A lone tyrosine is the only aromatic residue in a largely helical site on this target, an ImmA/IrrE family metallo-endopeptidase from an unclassified Halobacillus. The design is an 88-residue minibinder. All structures and outcomes here come from computation, with no assay behind them.

Target sequence: MKYQIFIHYKPHESRYTRFGRYEEIVINSTKDPLIQREQFFHEFCHALRHVGKQTMMPEAFRELQERDARNFTLYAALPYHMIKKYNLQDPEIIERLSQDFKVSPSLCVERLDQIQRRYISAREENCTTCIAEDSLRYL

Starting design: NAEEFFVHIFVERGEPVVFLQNGHGDMMKLMIVDKDDPEAQRLAAELKRAAEELERDPSPENRRRFYRALARLMQHNWRKNGLIPPAQ

A model of the two together, with the target as the first chain:
Amino acid sequence: MKYQIFIHYKPHESRYTRFGRYEEIVINSTKDPLIQREQFFHEFCHALRHVGKQTMMPEAFRELQERDARNFTLYAALPYHMIKKYNLQDPEIIERLSQDFKVSPSLCVERLDQIQRRYISAREENCTTCIAEDSLRYL
Amino acid sequence: NAEEFFVHIFVERGEPVVFLQNGHGDMMKLMIVDKDDPEAQRLAAELKRAAEELERDPSPENRRRFYRALARLMQHNWRKNGLIPPAQ
């Protein structure tokens, strides 16, 4: 499996480094989150090349652009005002959302994670509107 | 097989990090597993085992077990951050 790659965020230029069996990715912590995400996928492509997945590198860049479009689709397909009516403590929450909204379980997981991240950001900024459907408008 | 995804657990800043990869190779960092949180560590280990079993035997039952393991880990993190009430 691929759980052996270490990821660090440091105020340094982003890079992939390998020392024998030890592998690491360093992401420049001074960049904004979107640039950090792009840098992660860039360095992760280097890690995939080491394990024989180099053919994925051009696809990784294209998929990054498609992921921004997918992010908009997440908001449209899985609106927060409908999801908040569900029992988020339900052990089957992923499957239930997938069935009810007719989307893949992976999309449901991405949306649930997005909702949590926005909740944390809103709490830190003391802003409750970051969780509401208004967050869909910036797309 | 665009509906399936893989779970990768990497070590980041000394902590396990859970990533999801879909059939197109897209990667999303789902969560950082706090090294000082034994319950999160346990749930991450359970998720890893469920993912390995699903890879070995992709049955509907193992798929349900995988999704439940993933949900439990995410819900634990939500409780820690106050998104949902504390569990009993």

The binder's second helix lies along target Ile94, Val109 and Leu112, and the loop after it reaches target Leu88 and Tyr119. Every swap is in the binder, and each variant is made from and compared with the running best, initially the starting design.

## Variant 1: position 24

With tyrosine in place of His24, predicted binding is weaker. This loop histidine has no stable contact with the target, and the variant yields no reliable pose, so the contacts leave the loss unexplained.

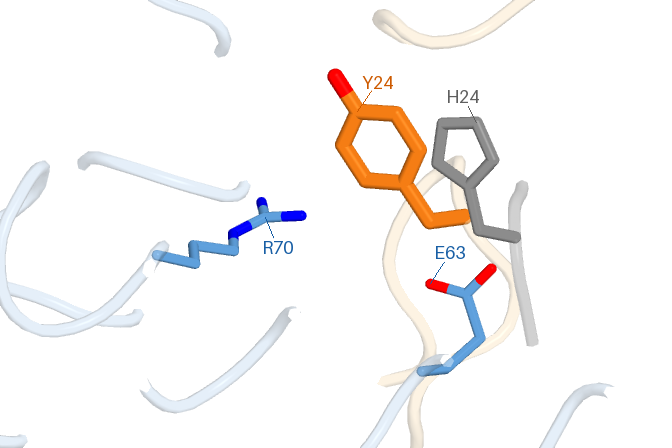
Tyrosine (orange) in place of His24 (gray), overlaid on the earlier pose, with target Glu63 and Arg70 (blue). Only one of the repeated predictions is pictured each time, with dashes for its possible hydrogen bonds; the text follows the consensus of the predictions, so the two can differ.

## Variant 2: position 5

Methionine in place of Phe5 scores above the starting design and becomes the running best. In the N-terminal loop, phenylalanine rests on target Pro105 and Ser106; methionine keeps both and adds Val109. A flexible hydrophobic chain may follow this surface better than a rigid ring, although binder Met74 loses target Leu112.

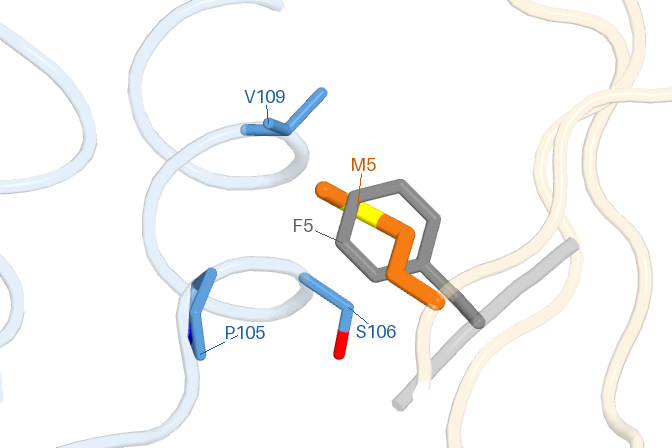
Methionine in place of Phe5, overlaid on the new pose, with target Pro105, Ser106 and Val109.

## Variant 3: positions 2, 79 and 81

Asparagine in place of Ala2, serine in place of Arg79 and glutamine in place of Asn81 are together computed to be unfavorable. Loop position 2 leaves target Asp32, Leu34 and Ile35. In the second helix, position 79 loses a faint touch on target Gln89, while position 81 trades Ile120 packing and a backbone hydrogen bond to Arg123 for a hydrogen bond to Gln116. Any of these losses could matter.

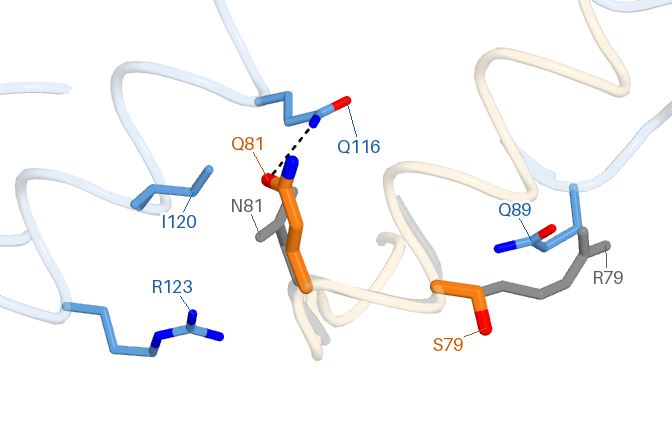
Glutamine in place of Asn81 and serine in place of Arg79, with target Gln89, Gln116, Ile120 and Arg123.

## Variant 4: positions 26, 71 and 78

The modelled interface deteriorates sharply with leucine in place of Asp26, tyrosine in place of Ala71 and phenylalanine in place of Trp78. No dependable pose emerges. Asp26, on the third strand, has no lasting contact here. On the helix, Ala71 meets target Ile94, perhaps too closely to admit a ring. Trp78 covers target Leu88, Leu112 and Gln116, and hydrogen-bonds to the last, which phenylalanine's side chain cannot do.

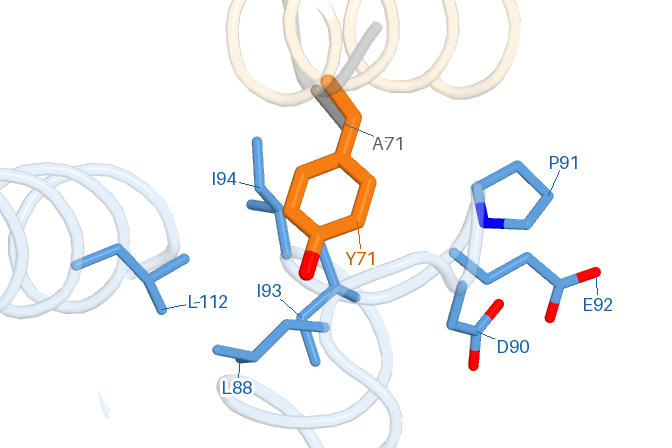
Tyrosine in place of Ala71, overlaid on the earlier pose, with target Leu88, Pro91, Ile94 and Leu112.

## Variant 5: positions 20, 26 and 82

Glutamate in place of Leu20, asparagine in place of Asp26 and alanine in place of Gly82 are expected to reduce affinity greatly. The binder cannot be placed with confidence. Leu20, on the second strand, lies against target Val109, a poor neighbor for a charge. The backbone of loop residue Gly82 hydrogen-bonds to target Tyr119 and may need glycine's freedom. The share due to Asp26 is unknown.

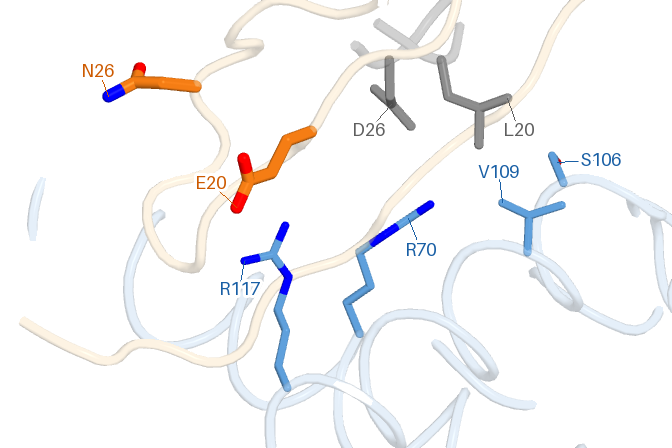
Glutamate in place of Leu20 and asparagine in place of Asp26, overlaid on the earlier pose, with target Arg70, Val109 and Arg117.

## Variant 6: position 84

Glutamine in place of Ile84 scores far below the running best. This C-terminal loop isoleucine nestles against target Leu88 and Gln89, whereas glutamine holds no contact. New hydrogen bonds, from binder Arg79 to target Gln89 and from the Gly82 backbone to target Arg123, apparently cannot replace that hydrophobic packing.

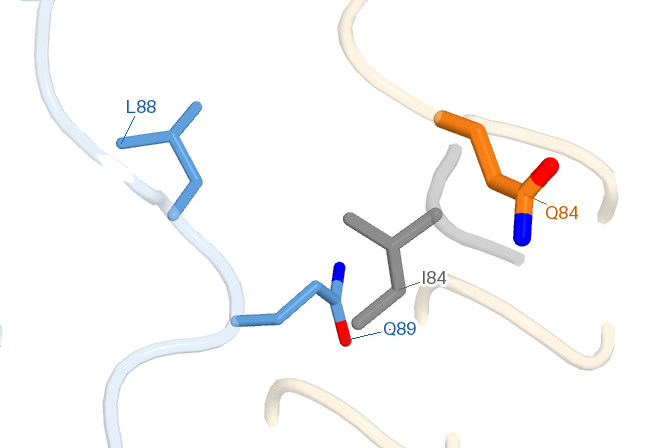
Glutamine in place of Ile84, with target Leu88 and Gln89.

## Variant 7: positions 72 and 83

With leucine in place of Arg72 and phenylalanine in place of Leu83, predicted binding is much stronger, and both swaps carry forward. On the helix, Leu72 finds target Pro91, where arginine had no steady partner. In the loop, Phe83 keeps leucine's contacts with target Gln116 and Tyr119 and also reaches Leu88. Both add nonpolar packing, which plausibly outweighs the hydrogen bond lost between binder Trp78 and target Gln116.

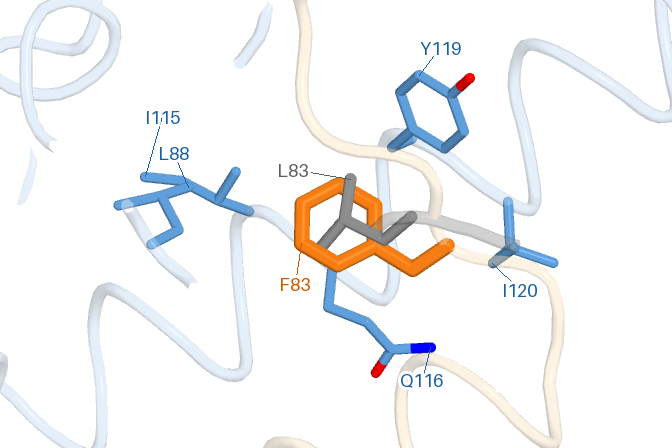
Phenylalanine in place of Leu83, with target Leu88, Ile115, Gln116 and Tyr119.

## Variant 8: positions 22, 24 and 84

Valine in place of Asn22, leucine in place of His24 and leucine in place of Ile84 leave predicted binding essentially unchanged, and none is kept. Strand position 22 goes from grazing target Arg70 and Ser106 to packing on Ser106, while position 24 loses faint contacts with Ile35 and Glu38. Leu84 meets target Leu88 and Gln89, where isoleucine in this model only brushes Tyr119. Binder Met28 loses target Asp113, so gains and losses may cancel.

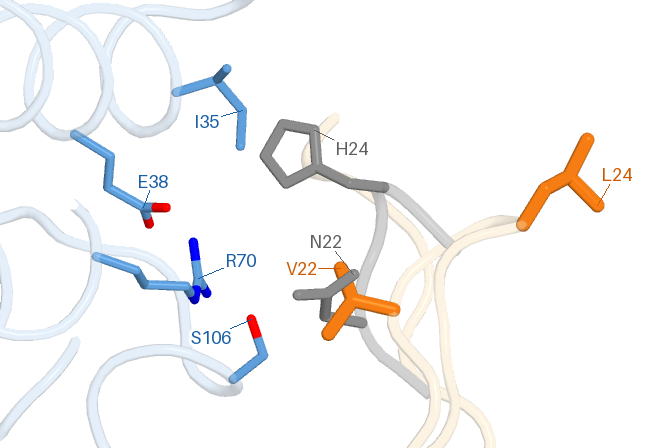
Valine in place of Asn22 and leucine in place of His24, with target Ile35, Glu38, Arg70 and Ser106.

## Variant 9: positions 2, 83 and 88

Glutamate in place of Ala2, tyrosine in place of Phe83 and asparagine in place of Gln88 are computed to be strongly unfavorable. The pose shifts. Tyr83 retains target Gln116 and Tyr119 but loses Leu88, possibly because a hydroxyl suits that nonpolar spot poorly. Position 2 loses its light touch on target Asp32, and the binder's last residue exchanges packing on target Asn87 for a hydrogen bond to the target's Lys84 backbone.

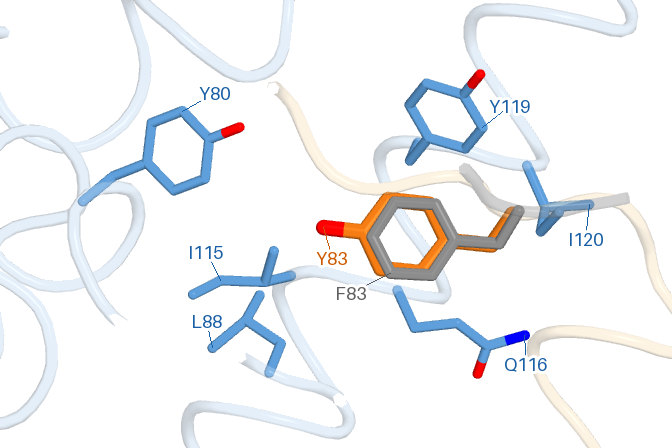
Tyrosine in place of Phe83, overlaid on the new pose, with target Leu88, Ile115, Gln116 and Tyr119.

## Variant 10: positions 2 and 83

Serine in place of Ala2 with leucine in place of Phe83 scores well below the running best. Ser2 gains a hydrogen bond to target Asp32 and packing on Asp32 and Ile35, and binder Trp78 regains its bond to target Gln116. Leu83, however, loses target Leu88. With Leu72 still present, this points to the phenylalanine ring as important, though the serine prevents a clean test.

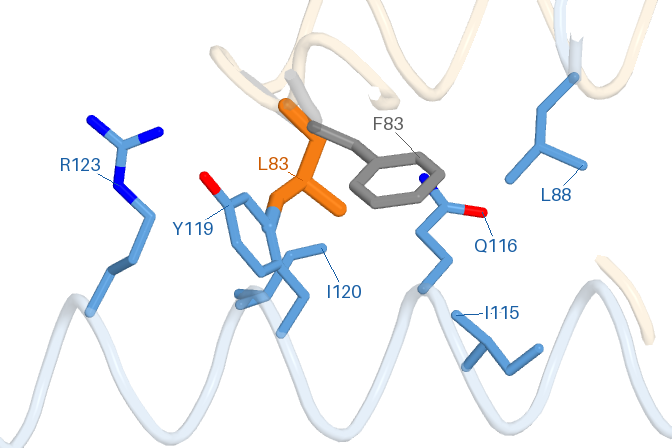
Leucine in place of Phe83, with target Leu88, Ile115, Gln116 and Tyr119.

## Variant 11: positions 15, 23 and 28

The modelled interface improves with lysine in place of Glu15, proline in place of Gly23 and isoleucine in place of Met28, giving a new running best. Strand position 15 stays clear of the target. Pro23 settles on target Ser106, which glycine only skims, while strand residue Ile28 loosens methionine's hold on Glu110 and Asp113.

Binder Glu3, Asn22 and His24 gain contacts with target Ser106, Glu110 and Arg70, respectively, and Met5 loses Pro105. Proline may stiffen its loop helpfully, but no swap is isolated.

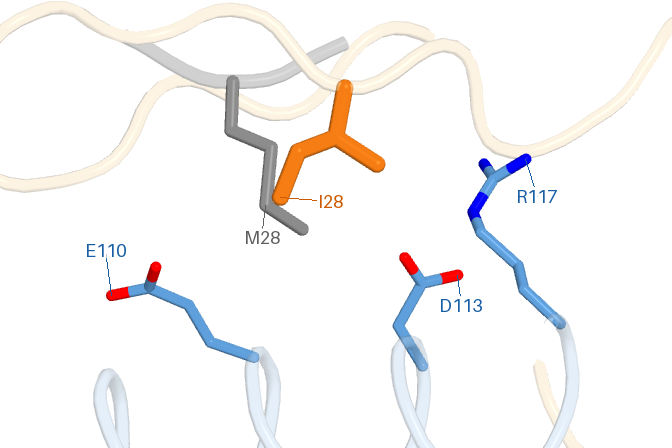
Isoleucine in place of Met28, with target Glu110, Asp113 and Arg117.

## Variant 12: positions 5 and 71

Lysine in place of Met5 and serine in place of Ala71 make predicted binding far weaker. Lysine abandons target Ser106 and Val109, and binder Glu3 and Pro23 also leave Ser106. Ser71 trades target Ile94 for packing and a hydrogen bond at the Pro91 backbone and ring. Binder Phe6 and Leu20 gain contacts, but these seem poor compensation for making two nonpolar positions polar.

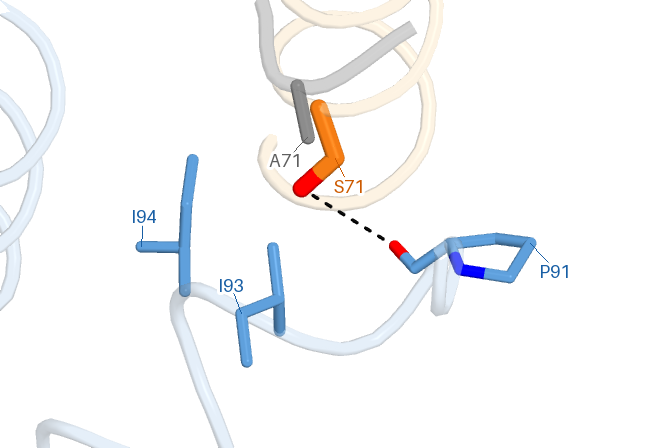
Serine in place of Ala71, with target Pro91, Ile93 and Ile94.

## Variant 13: positions 26 and 74

Glutamate in place of Asp26 and arginine in place of Met74 are expected to reduce affinity severely. No trustworthy pose results. Asp26 now forms a salt bridge with target Arg70, which a longer acid might disturb. Helix residue Met74 lies on target Val109, where burying a charge would probably be costly.

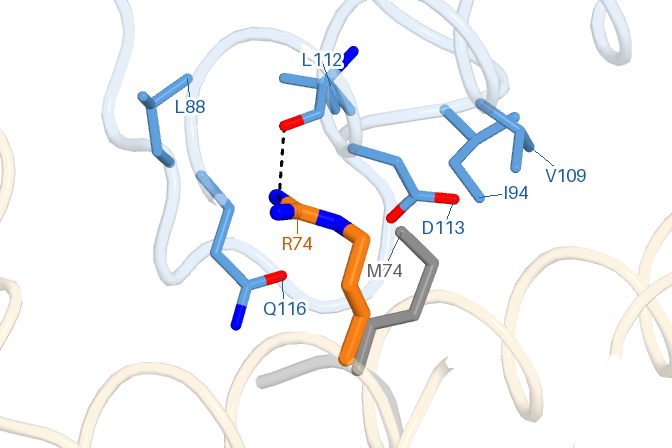
Arginine in place of Met74, with target Ile94, Val109, Leu112 and Asp113.

## Variant 14: position 64

Valine in place of Arg64 is computed to be highly unfavorable. Both residues only graze target Glu95, and binder Glu3 loses its backbone hydrogen bond to target Ser106. These contacts hardly explain so large a drop; lost charge attraction or valine's low helix propensity may contribute.

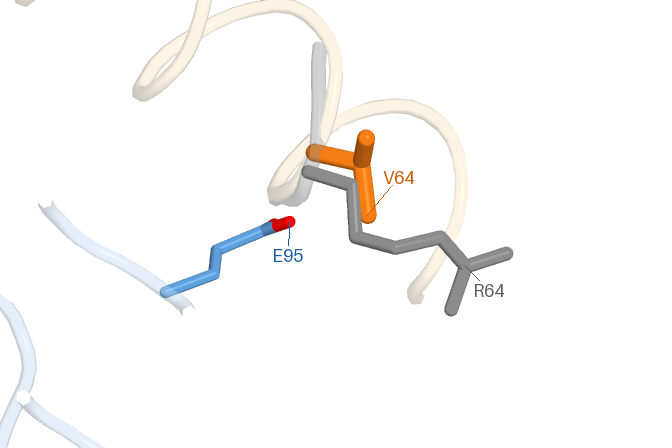
Valine in place of Arg64, with target Glu95.

## Variant 15: positions 67 and 79

With phenylalanine in place of Tyr67 and glycine in place of Arg79, the modelled interface deteriorates badly. The placement becomes uncertain. Helix residue Tyr67 spans target Ile94, Pro105 and Val109, and the swap removes just its hydroxyl. Glycine removes the Arg79 hydrogen bond to target Gln89 and could also destabilize the helix.

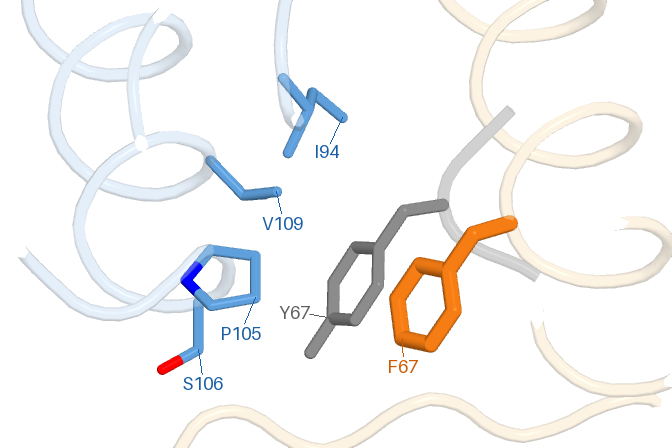
Phenylalanine in place of Tyr67, overlaid on the earlier pose, with target Ile94, Pro105 and Val109.

## Variant 16: positions 23, 79 and 84

Alanine in place of Pro23, glutamine in place of Arg79 and valine in place of Ile84 together score far below the running best. There is no credible pose to inspect. Each swap shrinks a contacting side chain: Pro23 at target Ser106, Arg79 at Gln89, and Ile84 at Leu88 and Gln89. Their effects cannot be separated.

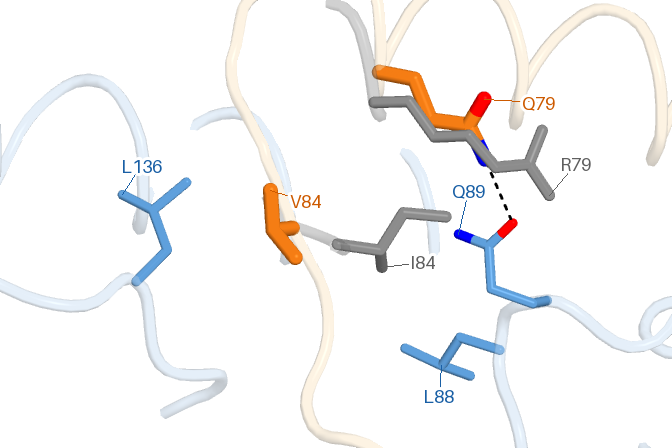
Valine in place of Ile84 and glutamine in place of Arg79, with target Leu88 and Gln89.

## Variant 17: position 84

Predicted binding is much weaker with methionine in place of Ile84. It leaves target Leu88 and Gln89 and only brushes Tyr119. Binder Asp26 loses its salt bridge, and Pro85 its backbone bond to target Gln89, although Gly82 and Pro85 gain other contacts. Since leucine was tolerated alongside other swaps and glutamine alone was not, this position seems to need branched hydrophobic bulk.

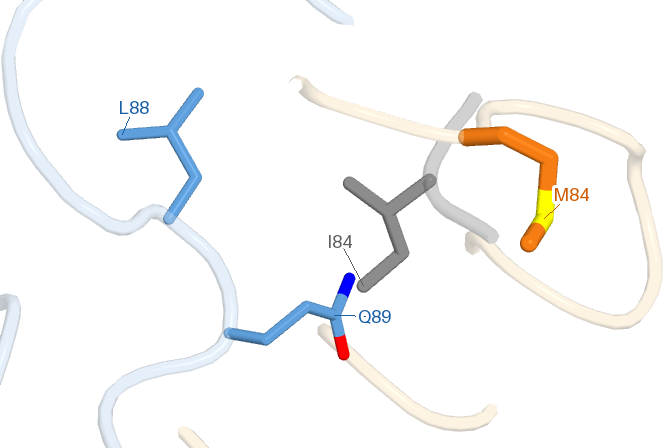
Methionine in place of Ile84, with target Leu88 and Gln89.

## Variant 18: positions 67 and 72

Phenylalanine in place of Tyr67 and tryptophan in place of Leu72 are expected to reduce affinity markedly. The model finds no convincing pose. Tryptophan may be too large where leucine meets target Pro91. Both variants carrying Phe67 fare poorly, suggesting a role for the hydroxyl beside the target's Ile94, Pro105 and Val109 patch, but neither tests it alone.

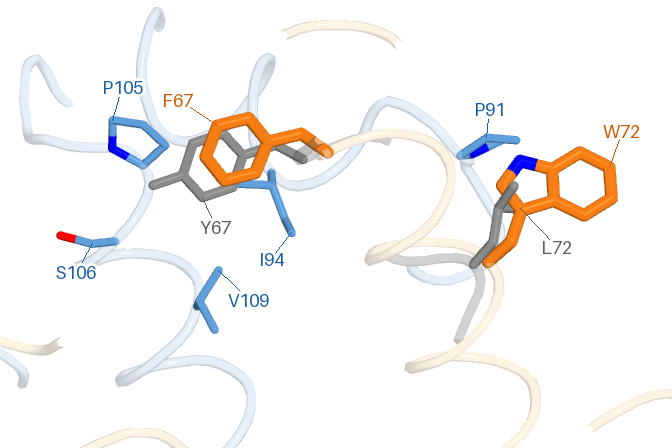
Phenylalanine in place of Tyr67 and tryptophan in place of Leu72, overlaid on the earlier pose, with target Pro91, Ile94, Pro105 and Val109.

## What the predictions favor

Variant 11 is the best overall, scoring far above the starting design with a confidently modelled interface. It carries Met5, Lys15, Pro23, Ile28, Leu72 and Phe83.

Final design: NAEEMFVHIFVERGKPVVFLQNPHGDMIKLMIVDKDDPEAQRLAAELKRAAEELERDPSPENRRRFYRALALLMQHNWRKNGFIPPAQ

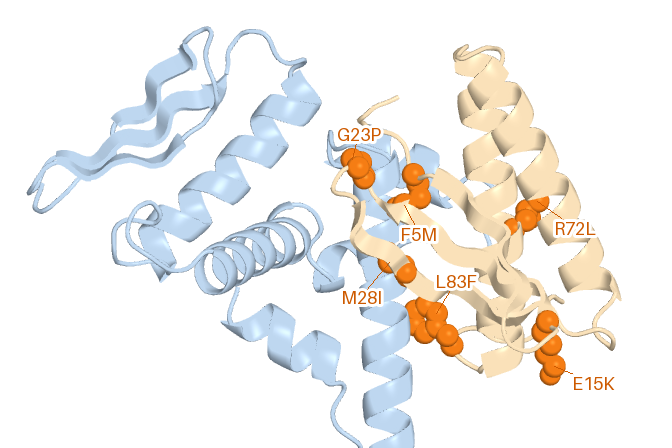
The final complex, with the target pale blue, the binder pale orange and side chains that differ from the start as orange spheres.

The predictions favor nonpolar cover over target Pro91, Ile94, Pro105, Val109 and Leu112. The binder's helix supplies it through aromatic Tyr67 and Trp78, hydrophobic Leu70, Leu72 and Met74, and a small Ala71, with flexible Met5 joining at Val109. In the C-terminal loop, they favor phenylalanine at 83, among target Leu88, Ile115, Gln116 and Tyr119, and isoleucine or perhaps leucine at 84.

Polar contacts border this packing: binder Asp26 with target Arg70, Arg68 with Glu92, Arg79 with Gln89, and Gln75 with the backbone of Leu88 and Asp90.

Single swaps argue against glutamine or methionine at binder position 84, valine at 64 and tyrosine at 24. Combined swaps caution, less directly, against charges facing target Val109, large rings at 71 or 72, and replacing Tyr67 or Phe83. In these models, an added hydrogen bond seldom repays lost hydrophobic packing.